Side-chain changes in a minibinder against anthranilate 1,2-dioxygenase

The target was a bacterial anthranilate 1,2-dioxygenase, possibly a single domain of it. Its site comprised strand and loop residues alongside a helical face. All structures were computed, and every binding outcome was a prediction, not a measurement.

Target sequence: MRRAARRPRPGPPGRGDDPRVLALLRRPDGPDVTDTTSQAYDAIRALEYRYARLLDEDRLEEWPKLFVERGVYKVIPRENLARQPALPIFFCDSRAMMVDRVKSLREANVYNLHYSRHVVSNIEVLSARDDTFEVAACYTVYQTDLEGQTRLFSVGQYRDVISNGAGEFRFREKIAVCDTFNIPNLLAIPL

Starting 65-residue binder: GRDVRVRVEREDGFTYLVLTVIEDPEQQLPVNVDPADGKHPISEERLRFKQRELALNARAFLRSQ

The two are predicted to dock like this:
Amino acid sequence: MRRAARRPRPGPPGRGDDPRVLALLRRPDGPDVTDTTSQAYDAIRALEYRYARLLDEDRLEEWPKLFVERGVYKVIPRENLARQPALPIFFCDSRAMMVDRVKSLREANVYNLHYSRHVVSNIEVLSARDDTFEVAACYTVYQTDLEGQTRLFSVGQYRDVISNGAGEFRFREKIAVCDTFNIPNLLAIPL
Amino acid sequence: GRDVRVRVEREDGFTYLVLTVIEDPEQQLPVNVDPADGKHPISEERLRFKQRELALNARAFLRSQ
Repeated sequence: MRRAARRPRPGPPGRGDDPRVLALLRRPDGPDVTDTTSQAYDAIRALEYRYARLLDEDRLEEWPKLFVERGVYKVIPRENLARQPALPIFFCDSRAMMVDRVKSLREANVYNLHYSRHVVSNIEVLSARDDTFEVAACYTVYQTDLEGQTRLFSVGQYRDVISNGAGEFRFREKIAVCDTFNIPNLLAIPL
Repeated sequence: GRDVRVRVEREDGFTYLVLTVIEDPEQQLPVNVDPADGKHPISEERLRFKQRELALNARAFLRSQ
């Protein structure tokens, strides 16, 4: 069933001295990160759950509004994260591009009818700086066809940057990292 | 900027779109386009649409770098 992988394995991730890795290892100098994350955690969790609910309820026109104006959305296979460039299979560089993508989905009739179910879990605030939060989470998406058969569609993680602008929590960036080298159907509803 | 090519590959009963960066041909990204239920194989018209869309998506990303 599973196709044997014929392409070379990705090399090891960068190095321990990668500035992004080193930044994650530094301890904060300001207020206790635990206190900040506790104060924002409920709003961040609510945003992640609202994201999932909007997609599952076919409220795609509301999906771009969860992002800031210059928000970024990507879907990247896990094995591509260590490559340069880390090619996504889905890419929006702005809320406007997300709006255009939703219109394309509605008008082009390029998807199979199905019901999606996002399960978002293990939500962690990794860092907080001013009004900006780095957030990690796990996701699992199931799909049920019109004959009632439910199948696992995608599993992976979110690597998100969330900002609180004027009391409104929105995504500045959402990266869905899917755990399979065998990428699911490209024009599905966002992960 | 860099460019990409997308080809169709069929293996073990599955259909894939394989995205390749021309300037780095060892970087390939297969995308399965078969439906999860296995009952409605992708039509050639829909396959060509997805092929074009994947290439445009990758080019937009590469230009943004």

Each round modified the baseline, the best design up to that point. All changes were in the binder.

Round 1 introduced p.Lys50Leu in the helix, where lysine grazed target Asn185, Leu186 and Leu187. In simulations, the variant was predicted to bind about as favorably as the baseline, and it was not kept. Leucine packed against target Leu186, a nonpolar contact that apparently added little.

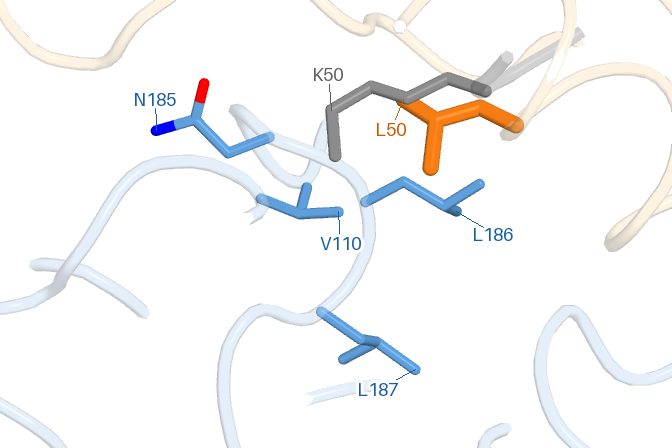
The p.Lys50Leu change beside target Asn185, Leu186 and Leu187, with the old side chain gray, the new one orange and target residues blue. These views use one predicted model apiece and draw its polar contacts as dashes; the text goes by what most predictions agree on, which may be fewer bonds.

Round 2 tested p.Phe61Lys. This helix phenylalanine lay against target Lys74, Ala86, Leu87, Pro88 and Phe91. The predicted result was far poorer binding. The variant could not be placed reliably, probably because a flexible, charged chain suited this largely nonpolar patch poorly.

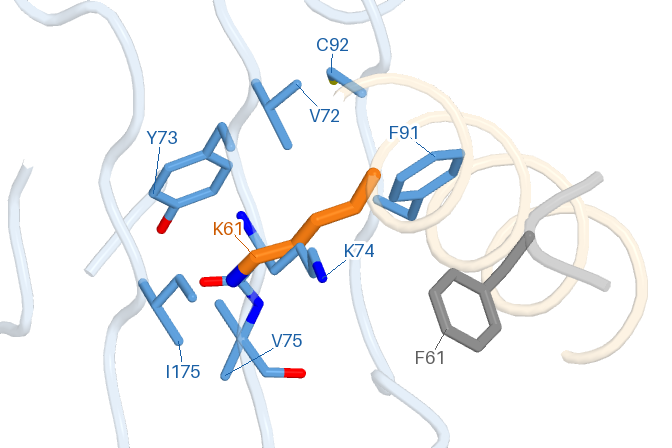
The p.Phe61Lys variant overlaid on the earlier pose, near target Lys74 and Phe91.

Round 3 combined p.Leu29Ala, in the third strand, with p.Arg46Ser, in the helix. Leucine had touched target Pro77 and Ile89, and arginine target Val110 and Tyr111. With both introduced, the design became a weaker predicted binder. Its pose was uncertain, and either truncation could have removed useful packing.

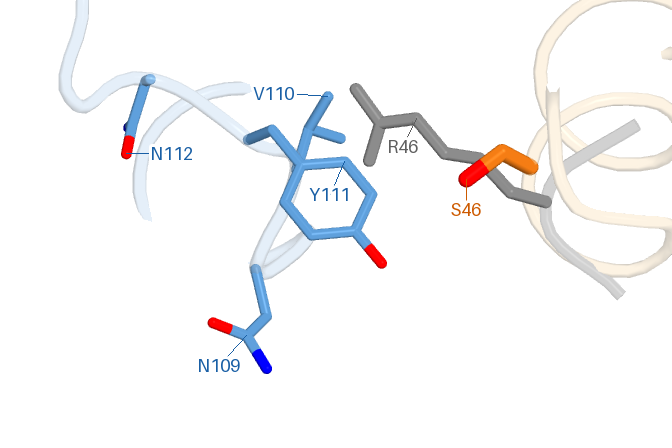
The p.Arg46Ser change near target Val110 and Tyr111.

Round 4 examined p.Pro30Tyr, at a strand position resting on target Arg7. Against the baseline, it likely tied on predicted binding and was set aside. Tyrosine found no lasting partner. Binder Asn32 gained a hydrogen bond to target Asn182 while binder Leu62 lost target Pro85, shifts that may have offset each other.

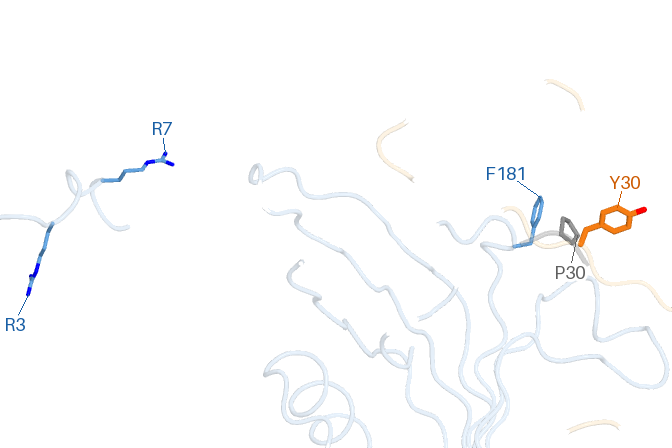
The p.Pro30Tyr change near target Arg3, Arg7 and Phe181.

Round 5 paired p.Lys50Tyr with p.Asn57Ser in the helix. Lysine had only brushed the target, whereas asparagine touched target Phe90 and hydrogen-bonded to the target Ile89 backbone. The variant's computed affinity was higher, and it became the baseline. Tyrosine packed on target Asn185 and Leu187. Serine contacted target Phe90 and Phe91 and bonded to the latter's backbone. Binder Phe49 and Ala60 gained target Ala108 and Met97, respectively, although a salt bridge from binder Lys39 was lost. A broad ring and a smaller polar residue may have seated the helix better, but neither could be credited alone.

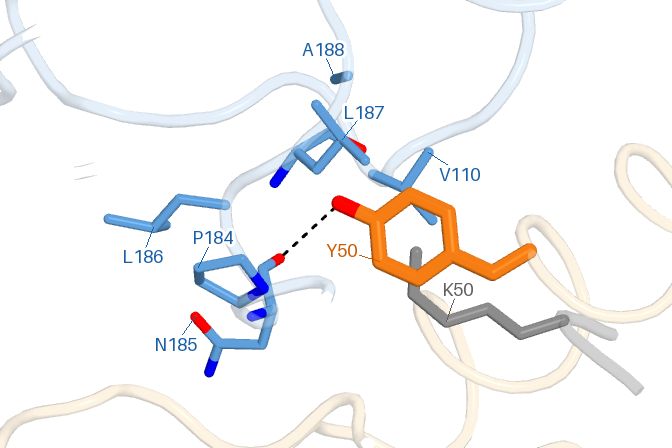
The p.Lys50Tyr change beside target Asn185, Leu186 and Leu187.

Round 6 comprised p.Leu29Ile, p.Asp37Glu and p.Arg46Glu. Leucine had contacted target Leu87 and Ile89, the loop aspartate lay near the like-charged target Asp145, and arginine touched target Val110 and bonded to its backbone. Modelled binding was about the same, so the baseline stood. Isoleucine retained only target Leu87, and binder Glu37 had no stable contact. Binder Glu46 packed on target Val110 and Tyr111 and bonded to the backbone of target Tyr111 and Asn112, suggesting that this position did not require positive charge.

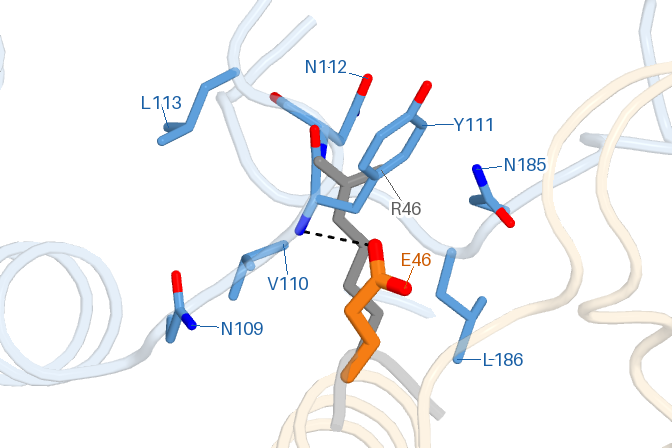
The p.Arg46Glu change near target Val110, Tyr111 and Asn112.

Round 7 joined p.Leu19Phe, in the second strand, with the loop change p.Pro35Tyr. Leucine had rested on target Leu87, and proline skimmed target Pro184 and Asn185. The variant was predicted to bind less favorably than the baseline. Tyrosine reached target Asn112, but phenylalanine scarcely met target Leu87, which binder Val21 also lost. The larger ring may have disturbed packing there.

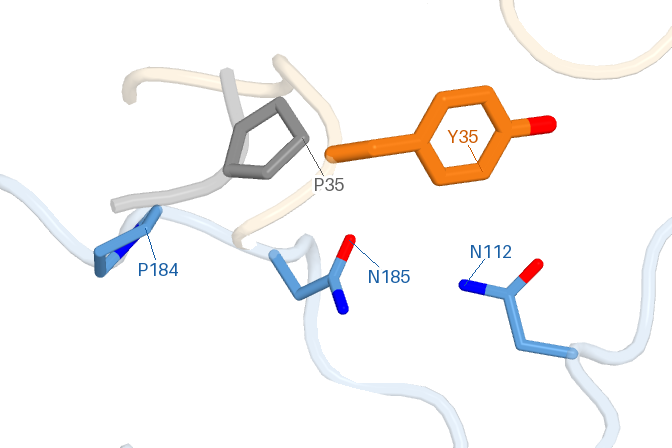
The p.Pro35Tyr change near target Asn112, Pro184 and Asn185.

Round 8 introduced p.Asp34Ser, p.Asp37Phe and p.Leu54His. The two loop aspartates had lain near target Pro184 and Asp145, respectively, and the helix leucine against target Ile89. The computed outcome was much poorer binding. Serine made no persistent contact, and phenylalanine only grazed target Ile183 through Asn185. Histidine still touched target Ile89 and bonded to its backbone. A polar ring on this nonpolar surface may have been costly, but the contacts did not explain so large a loss.

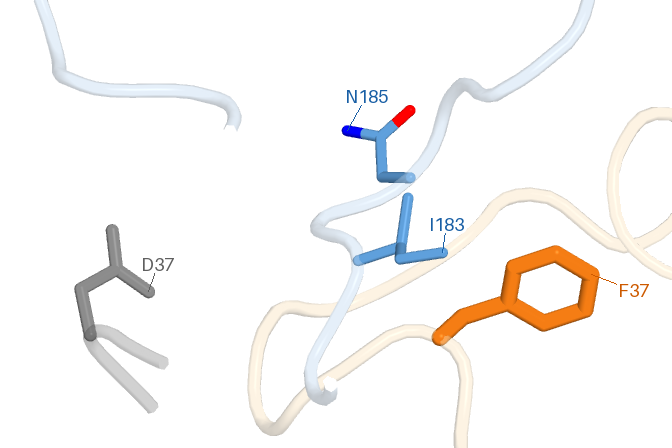
The p.Asp37Phe change near target Ile183 and Asn185, with the old binder overlaid on the new pose.

Round 9 tested p.Gln27Ile and p.Leu54Ile. The loop glutamine had touched target Pro85 and bonded to the target Gln84 backbone, while leucine packed on target Ile89. The design became neither a tighter nor a weaker predicted binder and was not retained. Binder Ile27 kept target Pro85 without the hydrogen bond, and binder Ile54 made only marginal contact with target Ile89. Both positions seemed to tolerate another nonpolar shape.

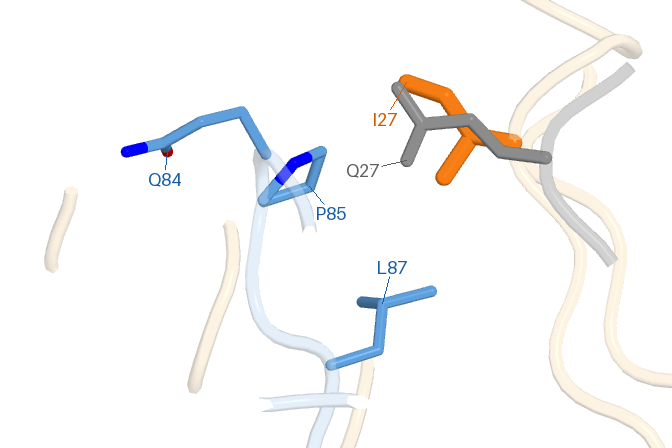
The p.Gln27Ile change near target Gln84, Pro85 and Leu87.

Round 10 combined p.Glu45Ala and p.Tyr50Lys. The helix glutamate had contacted target Asn109, and tyrosine target Asn185 and Leu187. Against the baseline, the pair likely lost by a wide margin on predicted binding. No dependable pose emerged. The result was consistent with useful packing by tyrosine, although removing the glutamate could also have contributed.

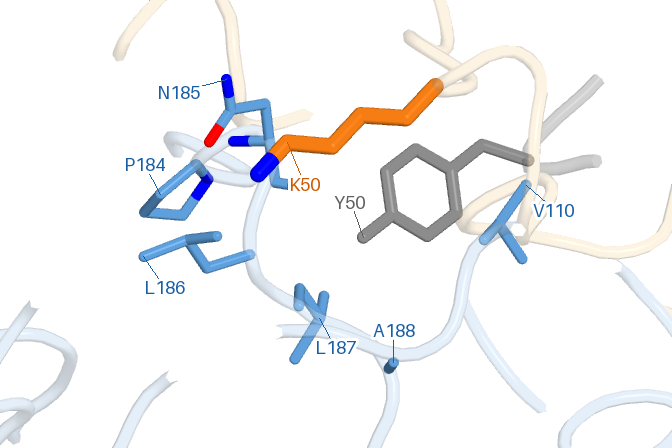
The p.Tyr50Lys variant overlaid on the earlier pose, beside target Asn185 and Leu187.

Round 11 paired p.Pro35Asp with p.Phe61Val. Proline had lightly touched target Pro184 and Asn185, while phenylalanine covered target Ala86, Leu87, Pro88 and Phe91. The variant's expected affinity was far lower. Its placement was unresolved. Valine was plausibly too small to span the patch, though the loop change was not tested separately.

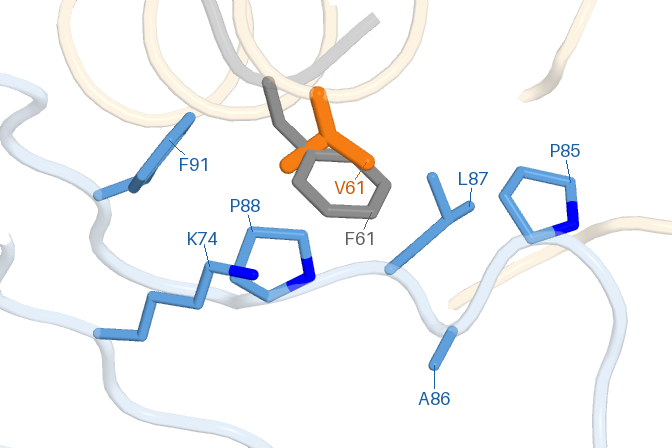
The p.Phe61Val change near target Ala86, Leu87, Pro88 and Phe91.

Round 12 comprised p.Asp37Glu, p.Tyr50Trp and p.Ala60Ile. Aspartate had sat near target Asp145, tyrosine on target Asn185 and Leu187, and the helix alanine on target Phe91 and Met97. The variant was predicted to bind worse. Glutamate formed a salt bridge with target Arg151 but remained near target Asp145. Tryptophan contacted target Leu187 and Ala188, and isoleucine added target Asp93. However, binder Leu29 lost target Leu87 and binder Ser64 lost target Phe91, suggesting that the added bulk shifted the fit.

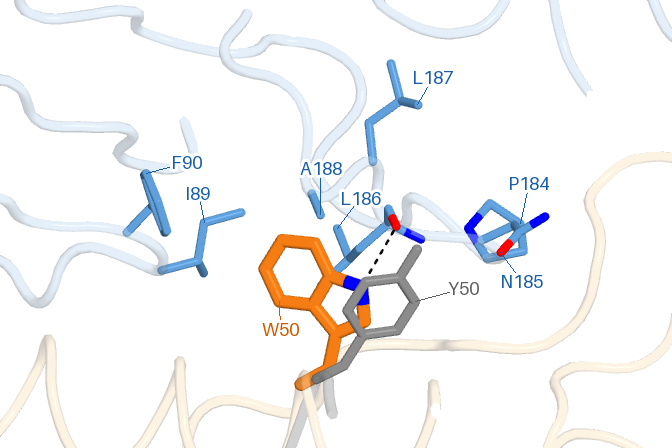
The p.Tyr50Trp change near target Asn185, Leu187 and Ala188.

Round 13 examined p.Leu29Lys, replacing the strand residue that packed on target Leu87 and Ile89. In simulations, the variant was predicted to bind far less favorably than the baseline. The model settled on no clear pose, probably because a charge was poorly accommodated between these aliphatic side chains.

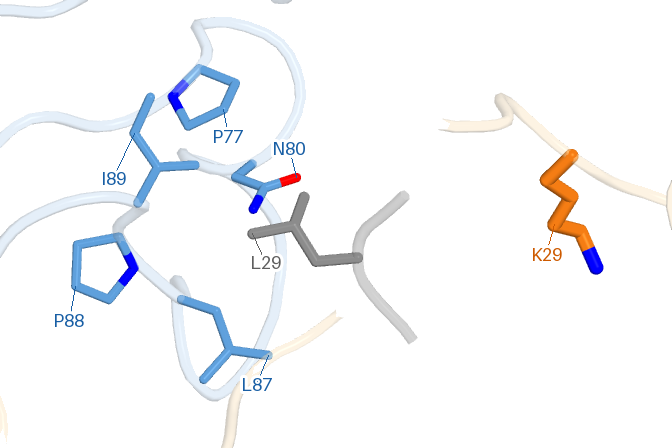
The p.Leu29Lys variant overlaid on the earlier pose, near target Pro77, Leu87 and Ile89.

Round 14 introduced p.Pro30Gln, where proline no longer held a consistent target contact. The computed result was improved binding, and the variant became the baseline. Glutamine hydrogen-bonded to target Arg6 and packed on target Pro8. Because tyrosine had brought no gain on the starting design, the flexible amide probably mattered more than removal of proline.

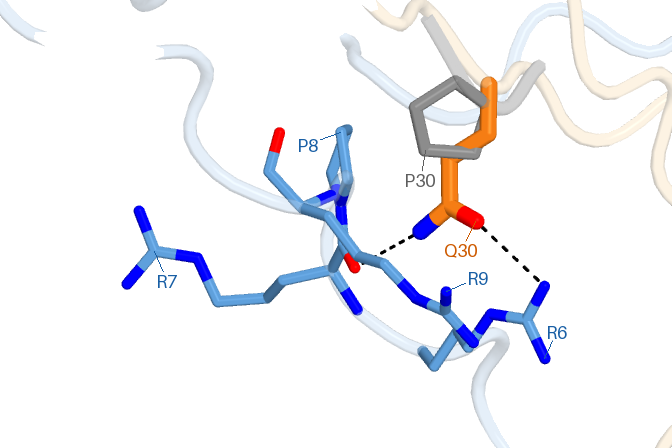
The p.Pro30Gln change near target Arg6 and Pro8, with the old binder overlaid on the new pose.

Round 15 combined p.Gln27Ala, p.Gln28Lys and p.Asn32Gln. Binder Gln27 had contacted target Gln84 and Pro85, the binder Gln28 backbone bonded to target Arg83, and binder Asn32 touched target Ala5 and Asn182. With these changes, the design became a tighter predicted binder and the new baseline. Alanine kept target Pro85, while lysine only brushed target Arg83 and Leu87. Binder Gln32 formed backbone-to-backbone hydrogen bonds with target Phe181 and Ile183, and binder Val31 gained packing on target Ile183. Better strand pairing was a plausible cause, although no change was isolated.

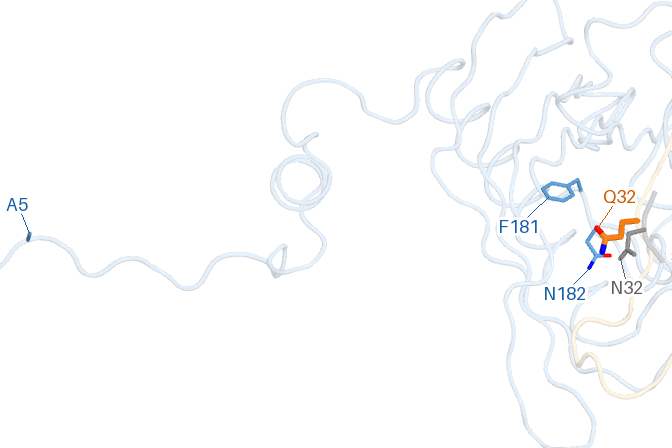
The p.Asn32Gln change near target Ala5, Phe181 and Asn182.

Round 16 tested p.Ala36Pro and p.Arg46Glu. The loop alanine had grazed target Arg151 and Pro184, and arginine packed on target Val110 and bonded to its backbone. The pair likely tied with the baseline on modelled binding and was not adopted. Proline packed on target Pro184, perhaps compensating for the hydrogen bond lost as glutamate kept only the packing on target Val110.

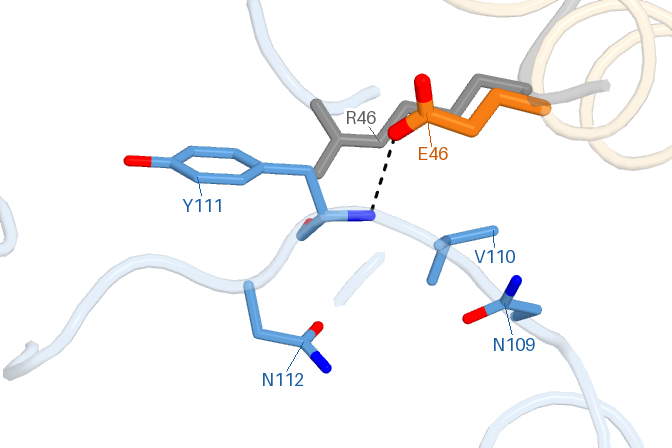
The p.Arg46Glu change near target Asn109, Val110 and Tyr111.

The best design was the round 15 variant, carrying p.Gln27Ala, p.Gln28Lys, p.Pro30Gln, p.Asn32Gln, p.Lys50Tyr and p.Asn57Ser. It had a confidently modelled interface and was predicted to bind far better than the start.

Final sequence: GRDVRVRVEREDGFTYLVLTVIEDPEAKLQVQVDPADGKHPISEERLRFYQRELALSARAFLRSQ

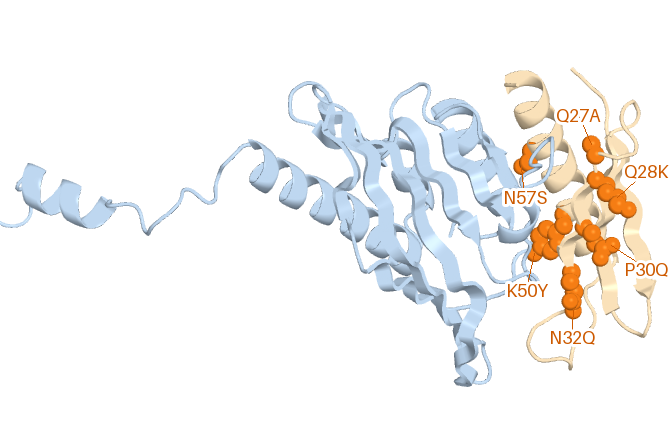
The whole final complex, with the target pale blue, the binder pale orange and side chains differing from the start as orange spheres.

Overall, the predictions favored nonpolar packing around target Leu87, Ile89 and Phe91, supplied by a large aromatic residue at binder position 61 and aliphatic residues at 29 and 54. They favored binder Tyr50 against the target Asn185 loop together with Ser57, which in the final model bonded to target Arg101 and the target Phe91 backbone. Glutamine was preferred at binder position 30, facing target Arg6, and the best design paired the binder Gln32 backbone with target Phe181 and Ile183. Binder position 46 accepted a long side chain of either charge against target Val110. The clearest change to avoid was lysine at binder position 29 or 61. Shrinking those residues, placing histidine at 54, or adding bulk at 19, 60 or beyond tyrosine at 50 was also disfavored, though only in combination with other changes.